The target was the heavy metal-binding domain-containing protein from Actinacidiphila oryziradicis, possibly a single domain of it.

Target sequence: MEMHTTDGLPIPDHRPLTKAWLVWEEAAGGETASVFAGLKQKAADQGADAIVGVRLIVSASDGYLKWVAYGTALRHSGV

Starting antibody Fv, with heavy (HC) and light (LC) chains each numbered sequentially: VH: QVQLVQSGAEVKKPGASVKVSCKASGYTFTDYDISWVRQAPGQGLEWMGVILFVGVINYAQKLQGRVTMTTDTSTSTAYMELRSLRSDDTAVYYCARDTVDGMDVWGQGTTVTVSS VL: DIQMTQSPSSLSASVGDRVTITCRASEDVSNFLSWYQQKPGKAPKLLIYAADNLETGVPSRFSGSGSGTDFTLTISSLQPEDFATYYCQQDRGFATFGQGTKLEIK

Computed backbone of the complex, before any changes:
Amino acid sequence: MEMHTTDGLPIPDHRPLTKAWLVWEEAAGGETASVFAGLKQKAADQGADAIVGVRLIVSASDGYLKWVAYGTALRHSGV
Amino acid sequence: QVQLVQSGAEVKKPGASVKVSCKASGYTFTDYDISWVRQAPGQGLEWMGVILFVGVINYAQKLQGRVTMTTDTSTSTAYMELRSLRSDDTAVYYCARDTVDGMDVWGQGTTVTVSS
Amino acid sequence: DIQMTQSPSSLSASVGDRVTITCRASEDVSNFLSWYQQKPGKAPKLLIYAADNLETGVPSRFSGSGSGTDFTLTISSLQPEDFATYYCQQDRGFATFGQGTKLEIK
Repeated sequence: MEMHTTDGLPIPDHRPLTKAWLVWEEAAGGETASVFAGLKQKAADQGADAIVGVRLIVSASDGYLKWVAYGTALRHSGV
Repeated sequence: QVQLVQSGAEVKKPGASVKVSCKASGYTFTDYDISWVRQAPGQGLEWMGVILFVGVINYAQKLQGRVTMTTDTSTSTAYMELRSLRSDDTAVYYCARDTVDGMDVWGQGTTVTVSS
Repeated sequence: DIQMTQSPSSLSASVGDRVTITCRASEDVSNFLSWYQQKPGKAPKLLIYAADNLETGVPSRFSGSGSGTDFTLTISSLQPEDFATYYCQQDRGFATFGQGTKLEIK
């Protein structure tokens, strides 16, 4: 499954896009690779074949860093 | 509260068109897909098509060429227009918020009667 | 399009009965299957999503199981408010519904 930071909608082998939804995942500070891996896994478990518009935000709250990765999950027909 | 409110019942003659509205409230309209589903009297549910929040629209093959689905994001309203009406288009028409976890919120339905 | 076939088409049962409704897909839909309840004159109501997850506010007597092509909705102890028509729906591809199962009072 591909993840993209761009908002462009991929058209894999001309399969129609049939569903789109927001997906997000959180991780503790210092676990940047973990948050993206978690995002990919959550989207895959929901049946996504791609994620676009992937962004990362961080907050410092209560003395801890928290990473949030989010994007738009996509499912195309005929997968 | 999350709600979809549809326009009122319509009576049409064959060959006319109908446009049903579906106004959303209580959630961020532009974050969710909207499906349209109809049900003829005494019959099951028939999916008509979906507007994905990313702007892609898919129509049921049976209705391709006769149906147009649109949104107005400034009013959080979805529309379904069915053209060249026939008597077998008589049905209750529903809009539904379509999510990865199913169609979790439905409008109250709009009865469209097509009679000669 | 993926065809969804429900069995039985109709069913008579008594309060307290255990009821089982099945749904078969014409091709593999993974767990992308939902169940809906519809009462006369009302919009459908989501009961189960992703084959076996109970929607918020739905009584625990409802359960779903299955994956791939064969799915089951079970009502463990039928209540008076459960007399309705039930639909399965897949969304692996473009959405399609089963033809419905009408559950009536015996």

All structures, and every verdict on whether binding rose, fell or held, were computed rather than measured.

Design 1, HC L52D + LC G93E, was expected to weaken the complex. In CDR-H2, Leu52 had packed against target Leu17, Thr18 and Lys19, whereas aspartate only grazed the surface, and neighbouring contacts with target Ala20 disappeared. LC Glu93 gained hydrogen bonds to target Ser77 and the Gly78 backbone, but LC Asp91 lost its salt bridge to target Arg75. The gains apparently could not cover the losses.

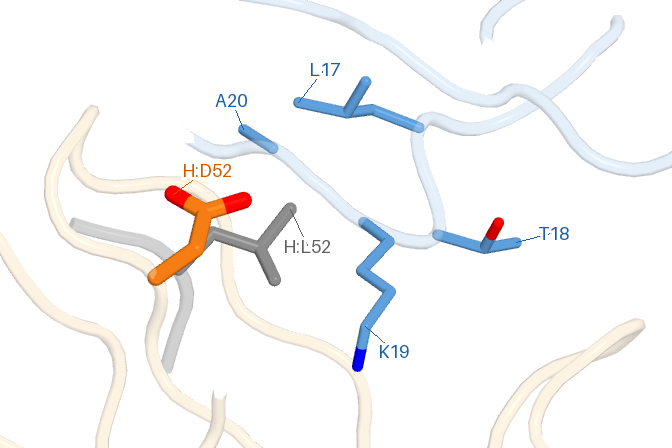
HC L52D beside target Leu17, Thr18, Lys19 and Ala20, with the old side chain gray, the new one orange and target residues blue. These views use one predicted model apiece and draw its polar contacts as dashes; some don't hold up in repeat predictions, and the text doesn't count them.

By the model's reckoning, design 2, HC M103F + LC F32L, bound more strongly than the running best. Position 103 in CDR-H3 made no lasting target contact as either residue. In CDR-L1, leucine kept the packing on target Arg75 but gave up that on Gly47. The contacts did not explain the gain, and both edits were carried forward.

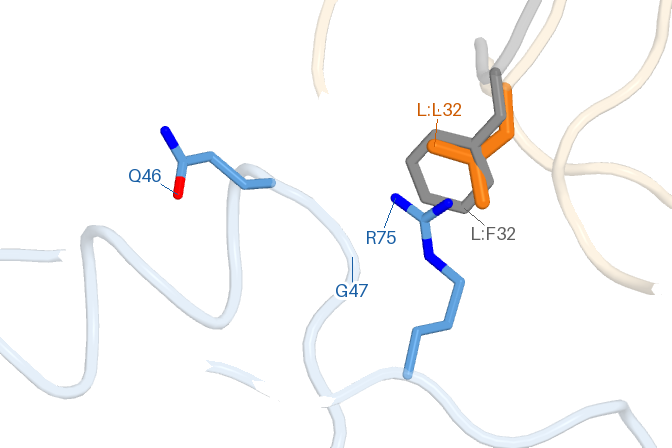
LC F32L beside target Gln46, Gly47 and Arg75.

For design 3, HC F53D + LC G93D, the predicted change in binding was negligible. HC Phe53 had covered target Ala20, Trp21, Leu22 and Thr72, while aspartate merely brushed Ala20. In CDR-L3, Asp93 hydrogen-bonded to target Ser77 and the Gly78 backbone, which glycine had not done. Opposing effects may have cancelled, and neither edit was kept.

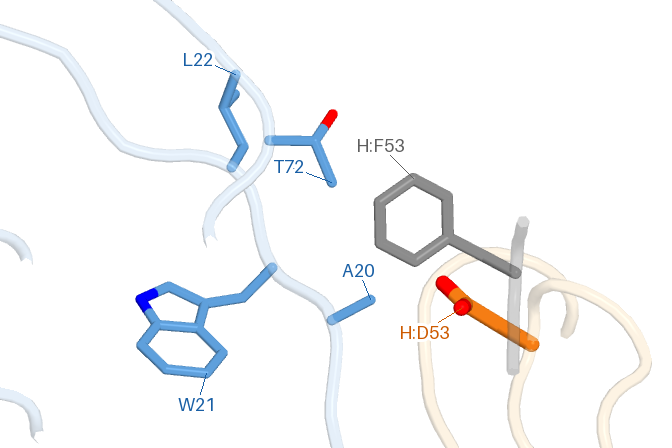
HC F53D beside target Ala20, Trp21, Leu22 and Thr72.

Swapping in HC V54L + LC R92S gave design 4, a weaker predicted binder. The longer HC Leu54 retained target Ala20 but lost Leu9, and adjacent Phe53 came away from target Trp21 and Leu22. LC position 92 touched the target only lightly before and after. Disturbed CDR-H2 packing was a plausible cause.

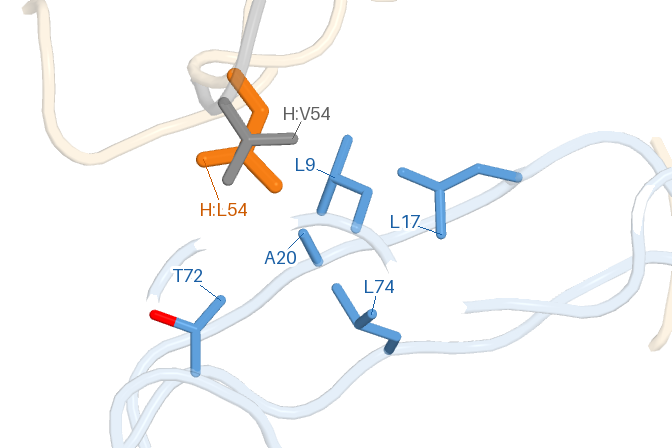
HC V54L beside target Leu9, Leu17, Ala20, Thr72 and Leu74.

Design 5, HC F53M + HC D98W, was computed to be probably looser than the running best. Methionine held target Ala20 and Trp21 but not Leu22 or Thr72. In CDR-H3, tryptophan replaced the Asp98 salt bridge to target Lys19 with packing alone, likely a poor exchange beside a positive charge.

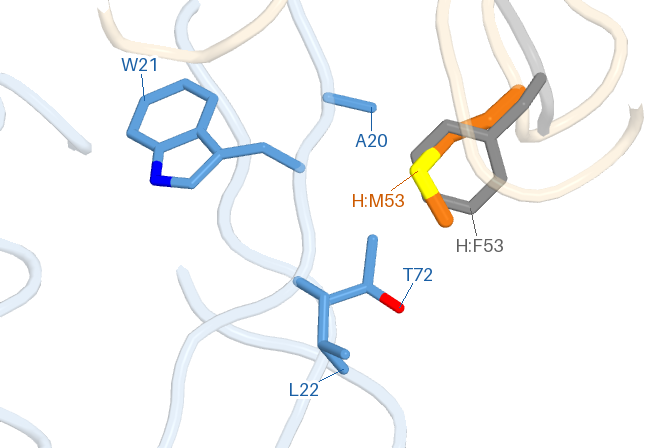
HC F53M beside target Ala20, Trp21, Leu22 and Thr72.

Design 6, LC L32F + LC D91L, was expected to loosen the complex. The restored Phe32 reached target Gln46 and Gly47 as well as Arg75. In CDR-L3, Leu91 preserved the backbone hydrogen bond to target Arg75 and the packing on Lys19, but forfeited the salt bridges to both. Added nonpolar contact seemed not to replace charge pairing.

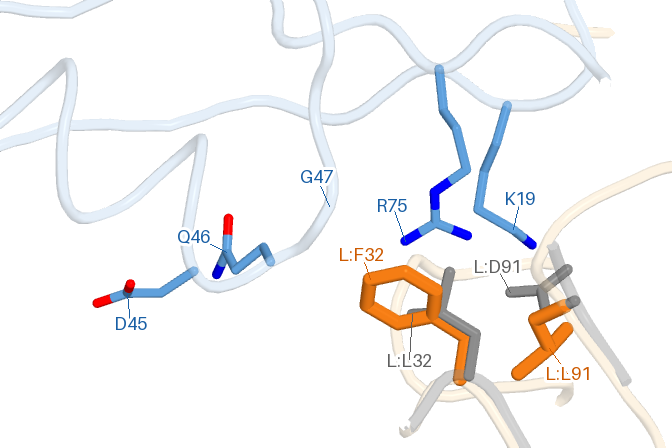
LC L32F + LC D91L beside target Lys19, Asp45, Gln46, Gly47 and Arg75.

The model rated design 7, HC L52I + LC G93L, a weaker binder than the running best. HC Ile52 kept leucine's partners and added target Ala20, while LC Leu93 rested on target Ser77 without hydrogen bonding. HC Phe53 lost target Leu22, but otherwise the contacts offered little explanation.

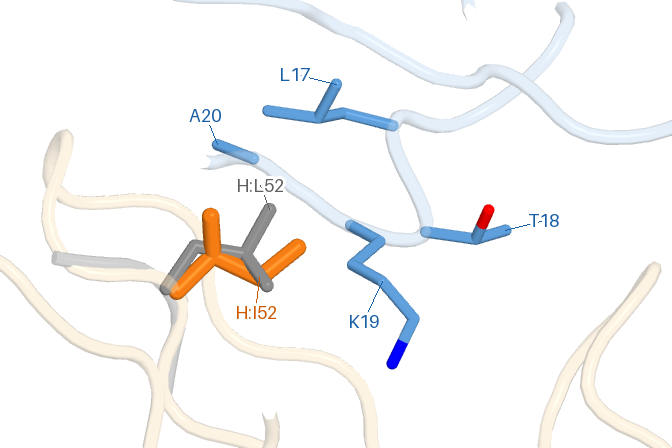
HC L52I beside target Leu17, Thr18, Lys19 and Ala20.

For design 8, HC D98Y + LC F94W, the predicted change was a decrease in binding. In CDR-L3, tryptophan lay against target Pro16 and Thr18 just as phenylalanine had. HC Tyr98 packed on target Lys19 but could not form a salt bridge, which, as in design 5, suggested that the charge mattered.

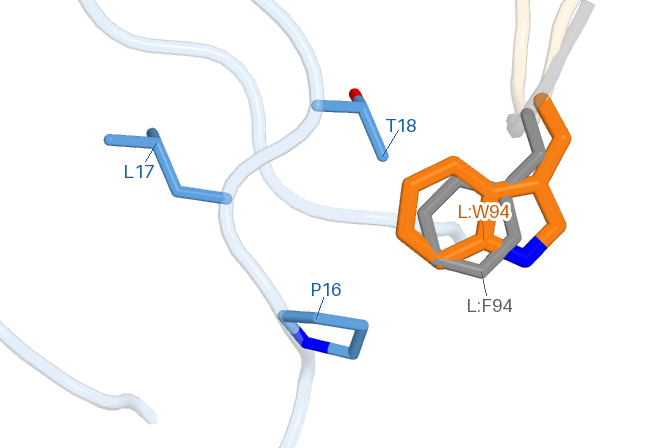
LC F94W beside target Pro16, Leu17 and Thr18.

With LC L32I + LC F94L swapped in, design 9 ended up weaker in the prediction. Ile32 still packed on target Arg75, although LC Asp91 lost its salt bridge to that residue. The smaller Leu94 retained target Thr18 but no longer reached Pro16, whose ring may suit an aromatic partner. Either edit could have been responsible.

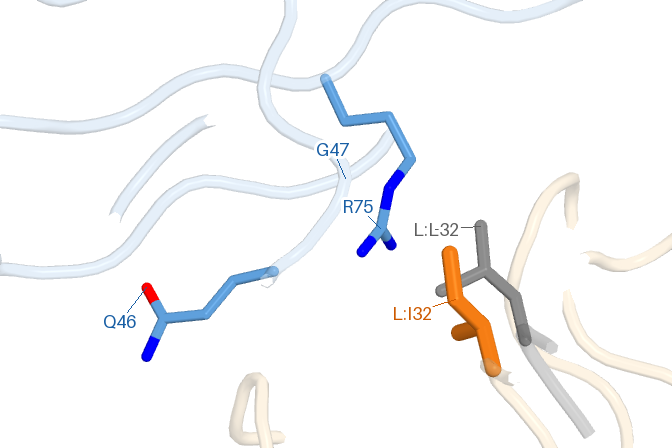
LC L32I beside target Gln46, Gly47 and Arg75.

Design 10, HC N58P + HC T99Q, was modelled as probably looser than the running best. In CDR-H2, Asn58 had hydrogen-bonded to the backbone of target Leu17, which proline's side chain cannot do. In CDR-H3, Gln99 lost the backbone hydrogen bond that threonine had made to target Lys19. Both edits thus removed polar anchors, plausibly explaining the decline.

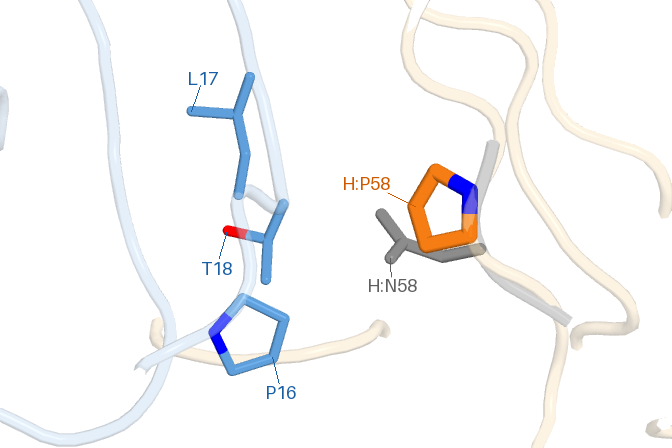
HC N58P beside target Pro16, Leu17 and Thr18.

Design 11, HC D33N + HC F53P, was expected to weaken the complex greatly. In CDR-H1, asparagine failed to keep the hydrogen bond from Asp33 to the target Ala20 backbone. Pro53 had no stable target contact, and HC Asp31 and Val54 lost target Leu22 and Ala20, respectively. Proline may have reshaped the loop, undoing much of the hold on this strand.

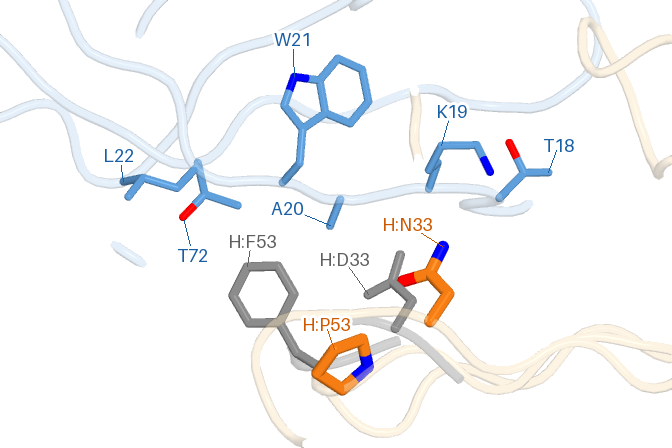
HC D33N + HC F53P beside target Thr18, Lys19, Ala20, Trp21, Leu22 and Thr72.

By the model's reckoning, design 12, HC T99R + LC F94V, was a far weaker binder than the running best. HC Arg99 kept the backbone hydrogen bond to target Lys19 but brought a positive charge near it. LC Val94 lost target Pro16 and only skimmed Thr18 and Ser77. Lost packing and charge repulsion might both have contributed.

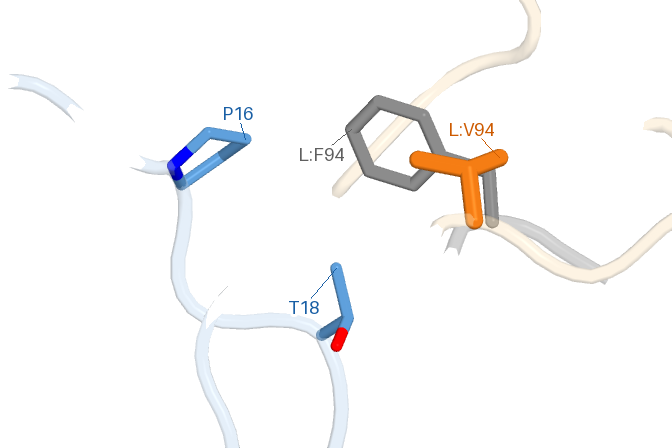
LC F94V beside target Pro16 and Thr18.

The computed change for design 13, HC D31F + HC L52R, was a fall in binding. In CDR-H1, Phe31 packed on target Leu22 as aspartate had. Arg52 gained a hydrogen bond to the target Thr18 backbone but lost Lys19, and the hydrogen bonds of HC Asp33 and Asn58 vanished. The long, charged side chain may have unsettled its neighbours.

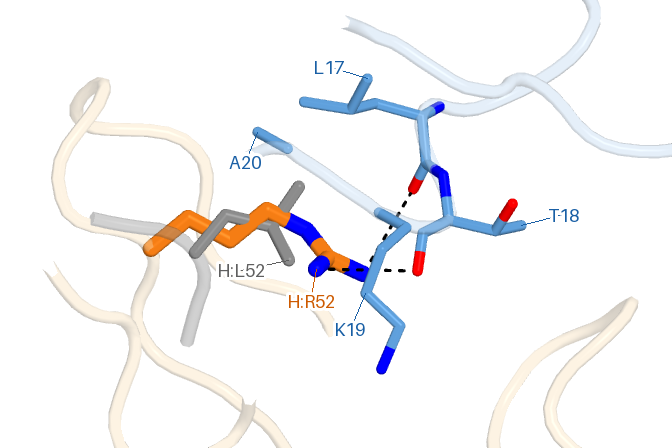
HC L52R beside target Leu17, Thr18, Lys19 and Ala20.

Swapping in HC F53L + HC V100P made design 14 a stronger predicted binder. Leu53 kept target Ala20 and Trp21 while releasing Leu22 and Thr72. In CDR-H3, Pro100 added target Lys19 to valine's contacts with Trp21 and Gln46, and HC Asp33 gained packing on target Ala20. Proline may have steadied the loop against the strand, although neither edit was tested alone. Both were carried forward.

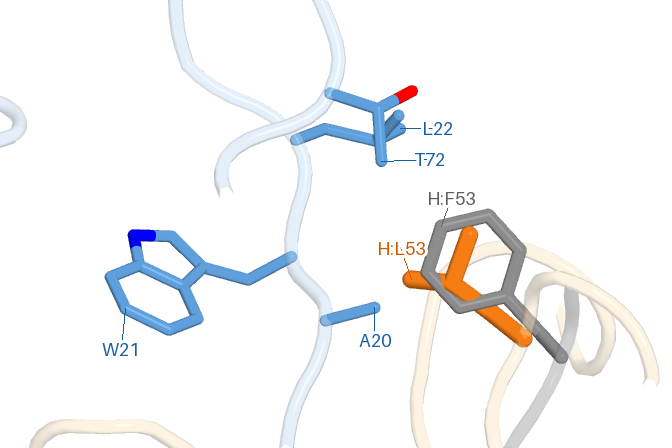
HC F53L beside target Ala20, Trp21, Leu22 and Thr72.

Design 15, LC S30R + LC A95D, was predicted to be probably indistinguishable from the running best. Neither original residue had a persistent target contact. In CDR-L1, Arg30 hydrogen-bonded to the target Val79 backbone but sat near the like charge of Arg75. In CDR-L3, Asp95 only brushed target Lys19, and HC Thr99 lost its backbone hydrogen bond. Gains and losses apparently balanced, and neither edit was kept.

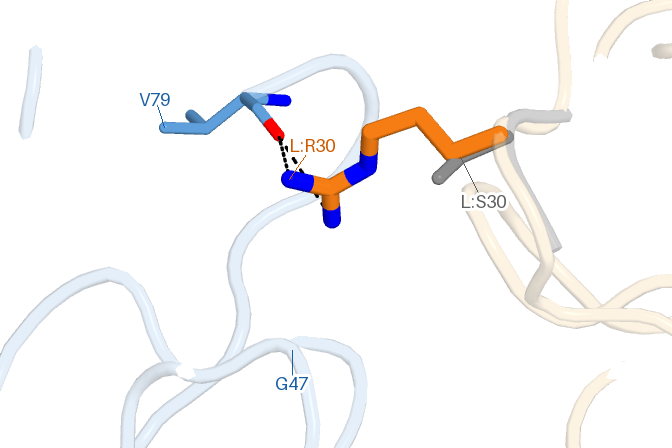
LC S30R beside target Gly47 and Val79.

Design 16, LC D91E + LC A95D, was expected to leave the complex about as strong as before. Glu91 kept the salt bridge to target Lys19 and the backbone hydrogen bond to Arg75, but not the Arg75 salt bridge. Asp95 again grazed target Lys19, while HC Thr99 and Pro100 lost their contacts with it. Retaining an acid at LC 91 may have sufficed, but the running best stood.

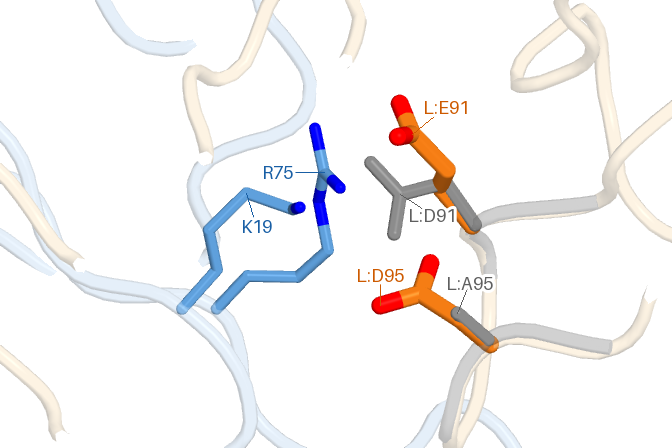
LC D91E + LC A95D beside target Lys19 and Arg75.

The model judged design 17, HC D98S + LC D91Q, a much weaker binder than the running best. The edits neutralized both acids that had paired with target Lys19, along with the charged partner of target Arg75. No reliable binding mode emerged, so new contacts could not be assigned, but the result was consistent with these salt bridges anchoring the interface.

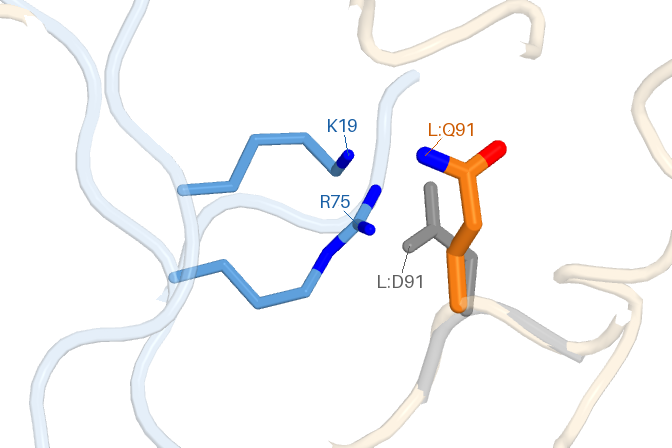
LC D91Q, laid onto the running best's pose, beside target Lys19 and Arg75.

For design 18, HC T99P + HC P100L, the predicted change was a large decrease in binding. Pro99 preserved the backbone hydrogen bond to target Lys19. Leu100 kept target Trp21 and Gln46 but lost Lys19, and HC Asp33 lost its packing on target Ala20. These modest differences did not account for so large a drop, though moving the proline may have strained CDR-H3.

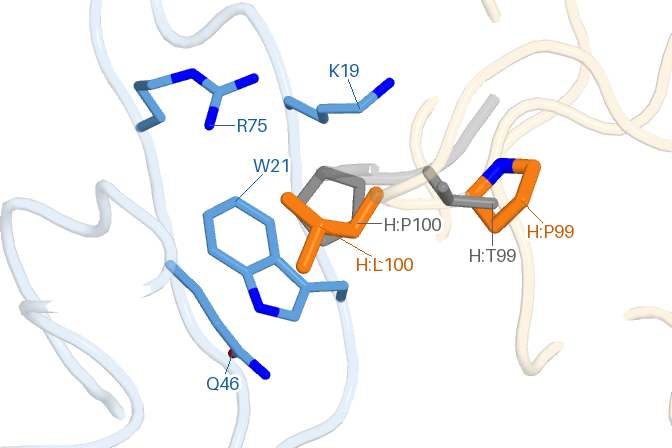
HC T99P + HC P100L beside target Lys19, Trp21, Gln46 and Arg75.

The overall best was design 14, carrying HC F53L + HC V100P + HC M103F + LC F32L. It was predicted to bind better than the starting antibody, with moderate confidence in its interface.

Final sequence: VH: QVQLVQSGAEVKKPGASVKVSCKASGYTFTDYDISWVRQAPGQGLEWMGVILLVGVINYAQKLQGRVTMTTDTSTSTAYMELRSLRSDDTAVYYCARDTPDGFDVWGQGTTVTVSS VL: DIQMTQSPSSLSASVGDRVTITCRASEDVSNLLSWYQQKPGKAPKLLIYAADNLETGVPSRFSGSGSGTDFTLTISSLQPEDFATYYCQQDRGFATFGQGTKLEIK

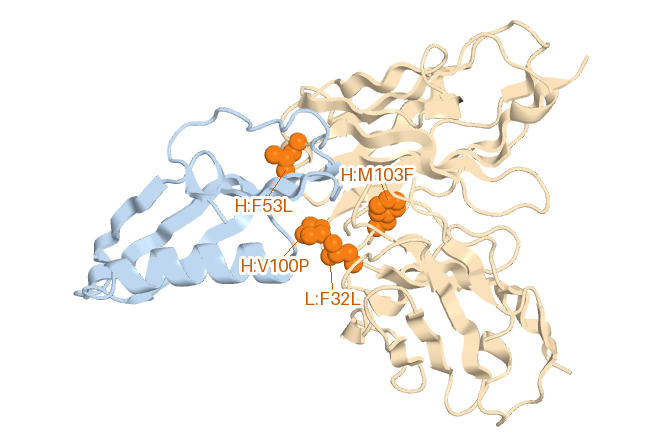
The final complex, with the target pale blue, the binder pale orange and side chains differing from the start as orange spheres.

Overall, the predictions favored a binder that gripped the target from Pro16 to Leu22 and paired acids with Lys19 and Arg75. That meant aspartate at HC 98 and aspartate, or perhaps glutamate, at LC 91. HC Asp33, Asn58 and Thr99 supplied hydrogen bonds along the same stretch. Around them, the favored side chains were nonpolar: HC Leu52, Leu53 and Val54 over target Leu17 to Trp21, HC Pro100 against target Lys19, Trp21 and Gln46, LC Leu32 on target Arg75, and LC Phe94 on target Pro16 and Thr18.

The predictions disfavored designs that neutralized either acid, replaced HC Leu52 or Thr99, shrank LC Phe94, or put proline at HC 53 or 58. Designs with extra hydrogen bonds to the target's C-terminal tail brought no net gain. Because edits always came in pairs, these preferences for individual positions remained inferences.